# Nanobody substitutions against an archaeal beta-lactamase-related protein

A methionine on one of the target's strands marked the site, its flexible, sulfur-containing side chain lying against leucines from the starting nanobody's CDR1 loop. The target was a beta-lactamase-related domain-containing protein from Archaea, possibly a single domain of it. All structures and outcomes here were predicted by computation, not measured at the bench.

Target sequence: MEYNITDWDSISIQFSKMFENLGDINLTEEYISYSSYKPYVATGIMLTKKGQLIASMPLHNVDSYFEQVIFDSNLKSIRLIGEKFDYTYTIPSVILQLRRI

Starting nanobody: QVQLVESGGGLVQAGGSLRLSCAASGFTSLILAMAWYRQAPGKQRELVAAINRFGVTNYADFVKGRFTISRGNAKNTVYLQMNSLSVEDTAVYYCATEVLDYAGDRHLYWGQGTQVTVSS

The predicted pose of the binder on its target:
């Protein structure tokens, strides 16, 4: 599922679906964000309508700009693509266990 | 306008502990991160510890596990627990906060600083 940033509403819907019940989700007109629940591994991702990306994992942080997003078909990862920038945020497996398949 | 109020500084013997607190107020924006910096006389201001909105922490190498940054439940307060203090930790400690305003612009705010003095 591939979206340009200009399709903000579709990105917000898919983002909400991807992170549903996996942590705290904040959806506003200007930004969308996910933060993991305590005491799970601290991680999160935030996208702004202006194309800012902020993401954190225990071993790395990302602060960049994006123009396009690609959601994995199983909603386990989101790929963010911008000028000379390509990053994939993958939900940690310990958090994915909350989906109870 | 965001205001930052630090507290908990003071005089402590080497090997002792202090807990610094910083409360942010006056904001209607989103806090992205909160951090502690320090500056000793004649030195550049340096990062001590940071915690972002996701709860991910970052520590300077000189911390060596002696300090712990944490966020209060209200999300607008940050703490720095400082253990095993040495004379080299003597400095003014500053709270800093990065925020995202309603227009989507980022701003960095600084507190006034709190003095930490470690005596031998």
């Amino acid at each position: 599922m591939e979206y340009n940033i200009t399709d903000w509403d579709s990105i917000s819907i898919q983002f909400s679906k991807m992170f549903e019940n996996l942590g705290d989700i904040n959806l506003t007109e200007e930004y969308i964000s996910y933060s993991s629940y305590k005491p799970y591994v601290a991680t999160g991702i935030m996208l702004t309508k202006k194309g800012q990306l902020i993401a954190s994992m225990p071993l790395h942080n990302v602060d960049s700009y994006f123009e396009q997003v690609i959601f994995d078909s199983n909603l386990k990862s989101i790929r963010l693509i911008g000028e000379k920038f390509d990053y994939t945020y993958t939900i940690p497996s310990v958090i994915l266990q909350l989906r109870r398949i | 306008q965001v205001q930052l109020v630090e507290s908990g500084g003071g005089l402590v013997q080497a090997g002792g502990s202090l807990r610094l607190s910083c409360a942010a107020s006056g904001f209607t924006s989103l806090i992205l991160a909160m951090a502690w910096y320090r500056q000793a006389p004649g030195k550049q201001r340096e990062l001590v510890a940071a915690i972002n909105r996701f709860g991910v922490t970052n520590y300077a190498d000189f911390v060596k596990g002696r300090f712990t940054i944490s966020r209060g439940n209200a999300k607008n307060t940050v703490y720095l627990q400082m253990n095993s203090l040495s004379v080299e930790d003597t400095a003014v400690y500053y709270c800093a906060t990065e925020v995202l305003d309603y227009a989507g612009d980022r701003h960095l705010y600084w507190g006034q600083g709190t003095q930490v003095t470690v005596s031998s």

Numbering runs sequentially along each chain, without an antibody scheme. All substitutions were in the nanobody, and the starting design was the first running best.

## 1. Leu30→Tyr + Leu32→Met

In CDR1, Leu30 rested against target Tyr31 and Met46, and Leu32 against target Met46 and Ile54. The mutant scored below the start. It could not be placed reliably, perhaps because the longer side chains fitted poorly around the target methionine.

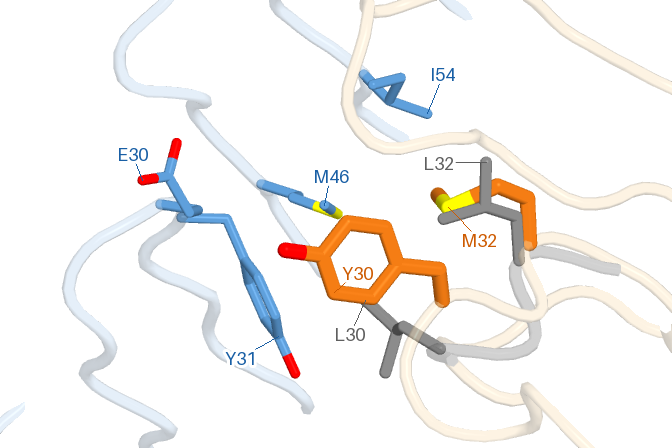
Leu30→Tyr + Leu32→Met, with old side chains in gray, new ones in orange, and target Glu30, Tyr31, Met46 and Ile54 in blue. The close-ups each come from a single predicted structure, whose polar contacts are dashed; the text counts only contacts that most of the models share.

## 2. Asn52→Glu + Gly104→His

Asn52 in CDR2 hydrogen-bonded to target Ser56, while Gly104 in CDR3 grazed target Lys50 and Gln52. This pair came out behind in the prediction. Its pose was uncertain, but a longer, charged glutamate may have disrupted the hydrogen bond.

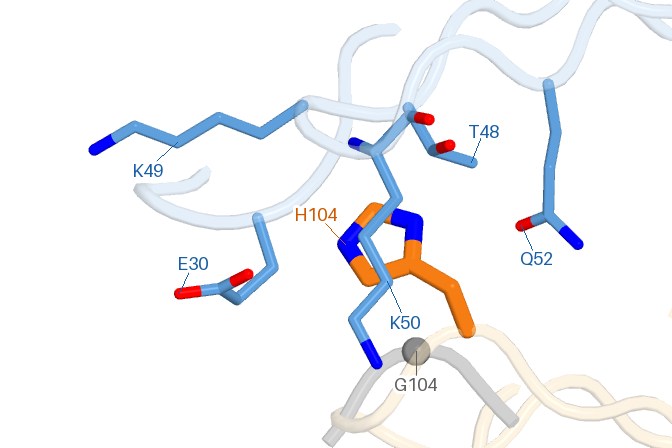
Gly104→His, overlaid on the earlier pose, with target Glu30, Thr48, Lys50 and Gln52.

## 3. Tyr102→Arg + Gly104→Leu

Both CDR3 residues made only glancing contact, Tyr102 with target Glu30 and Gly104 with target Lys50 and Gln52. The modelled interaction got much stronger, and this mutant became the running best.

Leu104 packed against target Glu30, Thr48 and Lys50, and its backbone hydrogen-bonded to target Gln52. Arg102 still only brushed target Glu30. Leucine can cover the nonpolar parts of polar side chains, which plausibly helped, although neither substitution was tested alone.

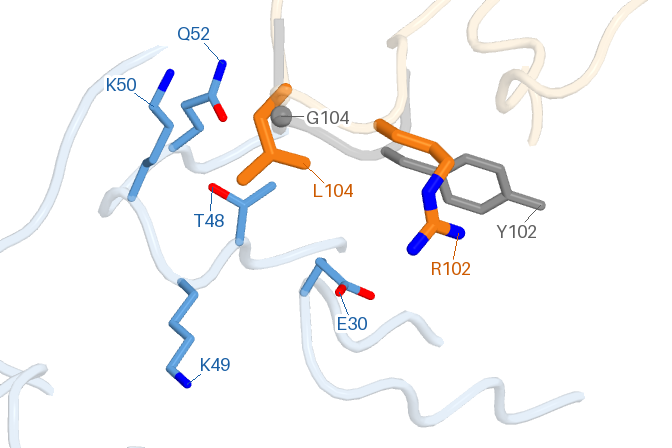
Tyr102→Arg + Gly104→Leu with target Glu30, Thr48, Lys50 and Gln52.

## 4. Phe54→Tyr + Arg106→Phe

Phe54 in CDR2 lay against target Tyr34, Ser35, Thr43 through Met46, and Ile54 through Ser56. Arg106 in CDR3 touched target Ile54 and formed a salt bridge with target Asp63. The mutant scored far below the running best, with no dependable pose. Phenylalanine could not form that bridge, and the added hydroxyl may have crowded the ring's site.

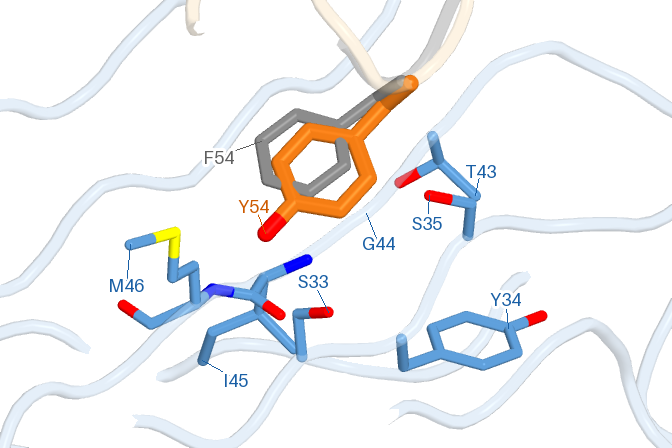
Phe54→Tyr, overlaid on the earlier pose, with target Tyr34, Ser35 and Thr43 through Met46.

## 5. Phe54→Asn + Val56→Leu

Phe54 covered the target's strands, and nearby Val56 touched target Ala42 and Ser56. In the prediction, the mutant came out far behind. No clear binding mode emerged; a small, polar asparagine probably could not replace the ring's packing.

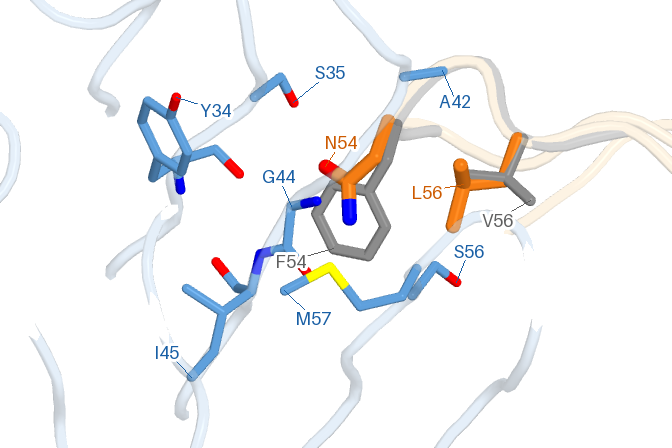
Phe54→Asn + Val56→Leu, overlaid on the earlier pose, with target Ala42, Gly44, Ile45 and Ser56.

## 6. Arg53→Lys + Arg106→Ser

Arg53 in CDR2 hydrogen-bonded to target Ser33 and leaned on target Met46, while Arg106 paired with target Asp63. The modelled interaction became much weaker and its geometry uncertain. Since lysine preserved the charge at position 53, losing the salt bridge seemed the likelier cause.

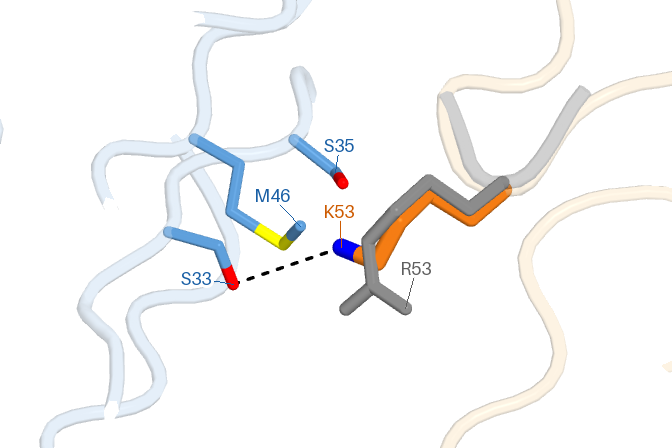
Arg53→Lys with target Ser33, Ser35 and Met46.

## 7. Arg53→Tyr + Phe54→Met

Both original residues touched target Met46, with Phe54 extending across the surrounding strands. This combination scored far below the running best. The nanobody found no convincing position, possibly because flexible methionine lacked the ring's flat face.

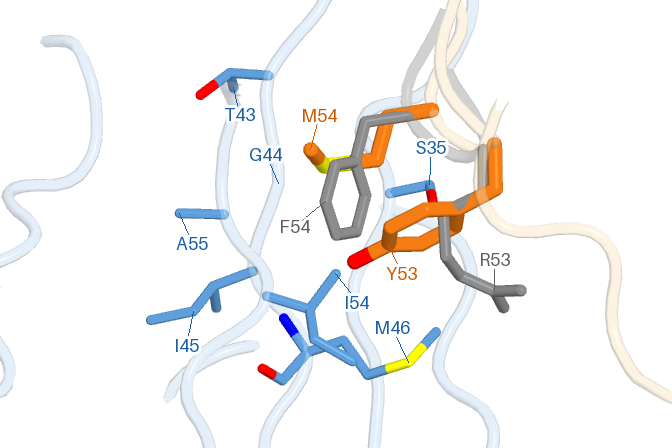
Arg53→Tyr + Phe54→Met with target Ser35, Gly44, Met46 and Ile54.

## 8. Val56→Ser + Arg106→Tyr

Val56 met target Ala42 and Ser56, and Arg106 met target Ile54 and Asp63. The pair came out well behind in the prediction, a large loss. The contacts could not be assigned reliably, but removing the charge opposite target Asp63 was again a plausible cause.

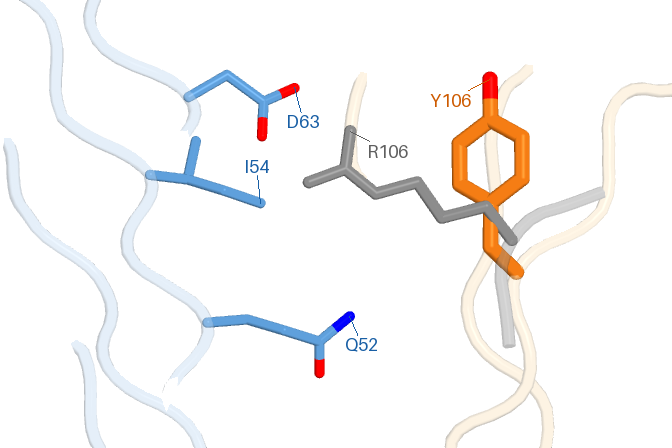
Arg106→Tyr, overlaid on the earlier pose, with target Gln52, Ile54 and Asp63.

## 9. Phe54→Met + Leu100→Val + Leu104→Asp

Phe54 sat on the strands, Leu100 in CDR3 skimmed target Met46, Thr48 and Gln52, and Leu104 covered target Glu30, Thr48 and Lys50. The modelled interaction weakened greatly, leaving no trustworthy pose. Beyond the loss of the ring, aspartate may have been repelled by target Glu30.

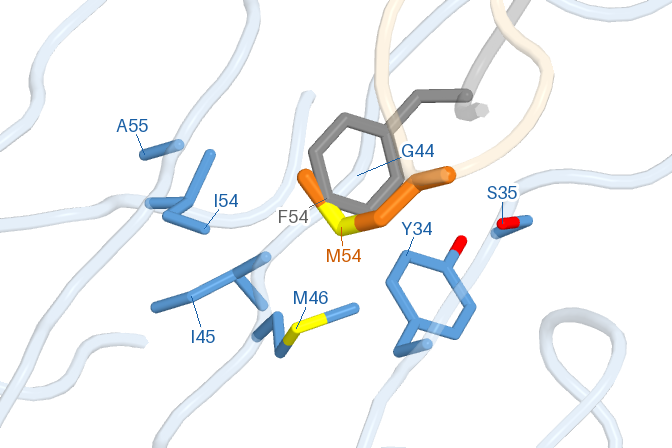
Phe54→Met with target Tyr34, Gly44, Met46 and Ile54.

## 10. Phe54→Tyr + Val56→Leu + Arg106→Trp

Phe54 and Val56 both touched target Ser56, while Arg106 bridged to target Asp63. The mutant scored below the running best.

It adopted a different pose. Tyr54 hydrogen-bonded to the backbone of target Asp86, and Leu56 had no consistent partner. Trp106 lay against target Val41, Met57, Pro58, Thr90 and Pro92, with backbone hydrogen bonding to target Ser93. The move suggested that the original site accommodated this combination poorly.

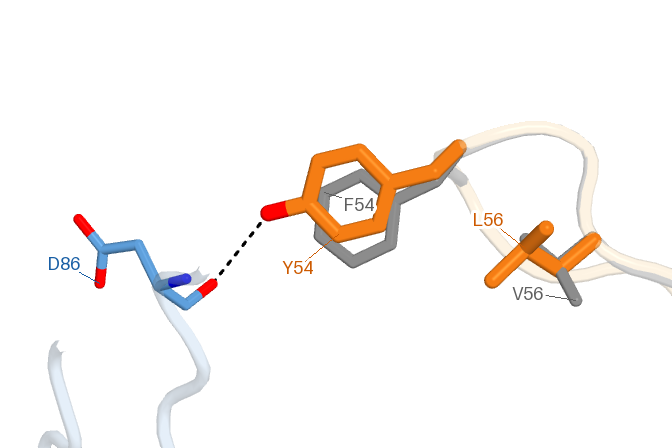
Phe54→Tyr + Val56→Leu with target Asp86, the earlier nanobody overlaid on the new pose.

## 11. Phe54→Glu + Val56→Leu

Phe54 covered the patch around target Gly44 and Ile45, and Val56 adjoined target Ala42. This mutant finished far behind in the prediction. Its placement was unresolved, though burying a carboxylate on that largely nonpolar patch would be expected to be costly.

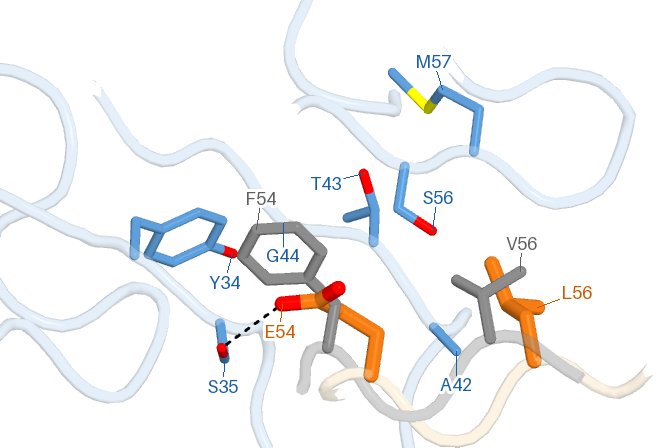
Phe54→Glu + Val56→Leu with target Ser35, Ala42, Gly44 and Ser56.

## 12. Arg53→Met + Val56→Ser

Arg53 contacted target Ser33 and Met46, and Val56 contacted target Ala42 and Ser56. The mutant scored above the running best and replaced it.

Met53 kept the packing against target Met46 without the hydrogen bond to target Ser33, and the nanobody's Ser56 hydrogen-bonded to target Asn61. Elsewhere, Leu30 and Leu32 lost touch with target Met46, as did Phe54 with target Tyr34. An uncharged neighbor for the target methionine, the new hydrogen bond, or both may have outweighed those losses.

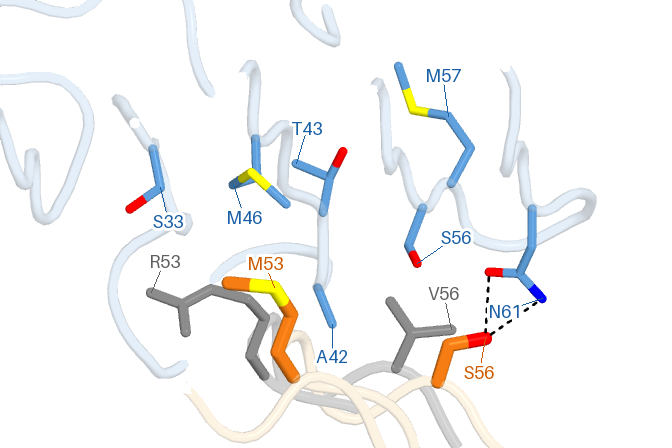
Arg53→Met + Val56→Ser with target Ser33, Ala42, Met46, Ser56 and Asn61.

## 13. Phe54→Leu + Arg106→Tyr

Phe54 now rested on target Gly44, Ile45, Met46, Ile54 and Ser56, and Arg106 still paired with target Asp63. The modelled interaction got far weaker. No reliable pose remained, probably because both the ring and the salt bridge were gone.

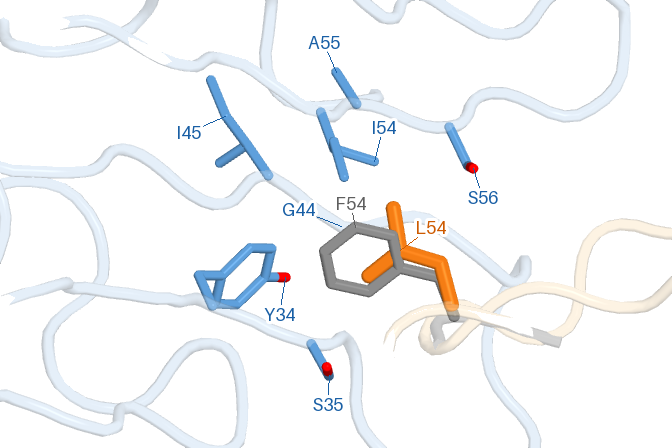
Phe54→Leu, overlaid on the earlier pose, with target Gly44, Ile45, Ile54 and Ser56.

## 14. Phe54→Val + Ser56→His

Phe54 occupied the same strand patch, and the nanobody's Ser56 hydrogen-bonded to target Asn61. The pair scored far below the running best and could not be positioned with confidence. Valine may have been too short for its site, or histidine too bulky.

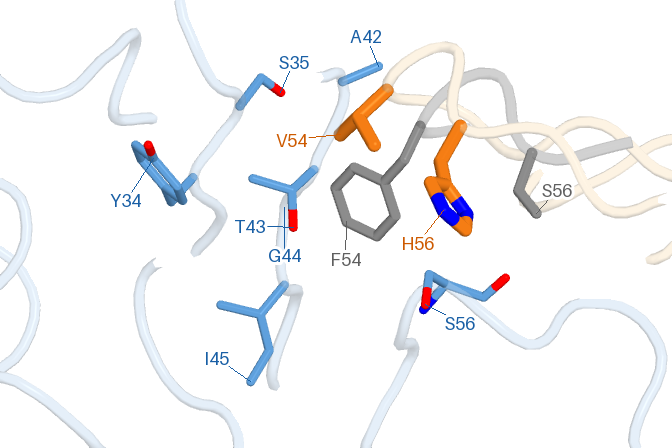
Phe54→Val + Ser56→His with target Ala42, Gly44, Ile45 and Ser56.

## 15. Met53→Leu + Ser56→Val + Ala103→Ser

Met53 touched target Met46, the nanobody's Ser56 bonded to target Asn61, and the backbone of Ala103 in CDR3 hydrogen-bonded to target Lys50. The mutant came out ahead in the prediction and became the running best.

Leu53 and Ser103 kept their predecessors' contacts, while the restored Val56 exchanged the hydrogen bond for packing against target Ala42 and Ser56. Branched nonpolar side chains may have fitted more snugly, but the contacts did not single out a cause.

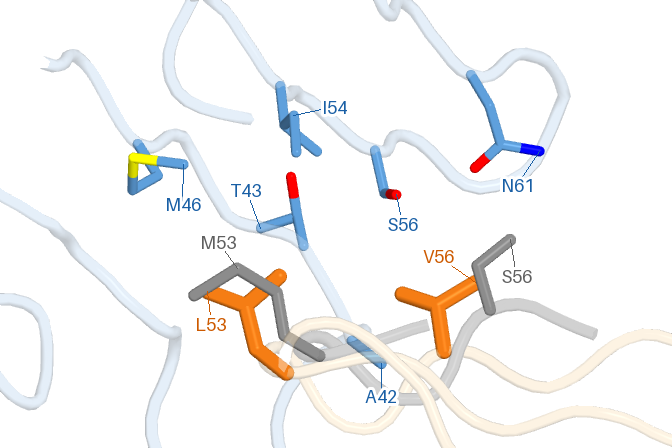
Met53→Leu + Ser56→Val with target Ala42, Met46, Ser56 and Asn61.

## 16. Leu30→Ile + Leu104→Tyr

Leu30 touched target Tyr31. Leu104 lay against target Glu30, Thr48 and Lys50, with a backbone hydrogen bond to target Gln52. The modelled interaction grew much weaker.

Ile30 added contact with target Met46, and Tyr104 kept the same packing partners but lost the hydrogen bond. The larger ring may have displaced the CDR3 backbone, although an effect of Ile30 could not be excluded.

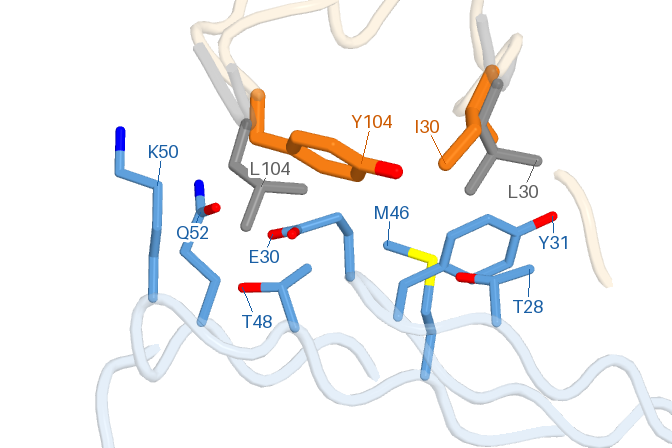
Leu30→Ile + Leu104→Tyr with target Glu30, Tyr31, Met46, Thr48, Lys50 and Gln52.

## What the predictions favored

Mutant 15 was the best overall and scored far above the start, with a moderately confident predicted interface. Its net changes were Arg53→Leu + Tyr102→Arg + Ala103→Ser + Gly104→Leu.

Final nanobody: QVQLVESGGGLVQAGGSLRLSCAASGFTSLILAMAWYRQAPGKQRELVAAINLFGVTNYADFVKGRFTISRGNAKNTVYLQMNSLSVEDTAVYYCATEVLDRSLDRHLYWGQGTQVTVSS

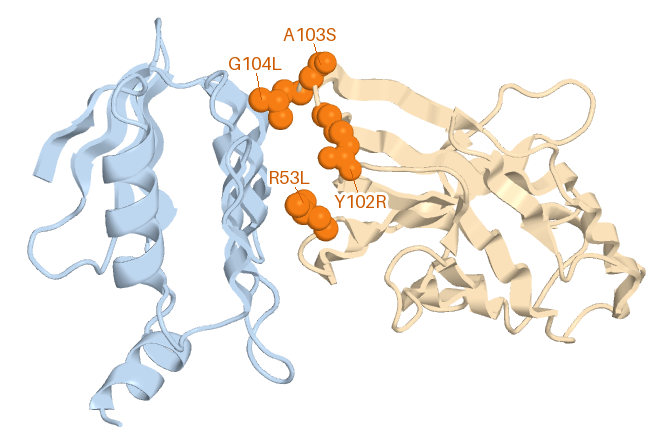
The final complex, with the target in pale blue, the nanobody in pale orange, and side chains that differ from the start as orange spheres.

The predictions favored a nonpolar center on the nanobody: Phe54 across the strands around target Gly44, Leu53 on target Met46, and Val56 beside target Ala42, though serine was also tolerated there. In CDR1, Leu30 and Leu32 extended this packing to target Tyr31 and Ile54. In CDR3, they favored leucine at 104, which combined side-chain packing with a backbone hydrogen bond to target Gln52.

Polar contacts completed the interface: Asn52 with target Ser56, Asp105 and the Ser103 backbone with target Lys50, and Arg106 with target Asp63.

Because substitutions always came in groups, individual preferences remained inferences. Still, every mutant that replaced Phe54 or Arg106 fell behind, as did those carrying histidine, aspartate or tyrosine at 104, or changes at 30, 32 or 52. The predictions favored avoiding those changes and keeping a phenyl ring at 54, aliphatic side chains at 53 and 104, and a positive charge at 106.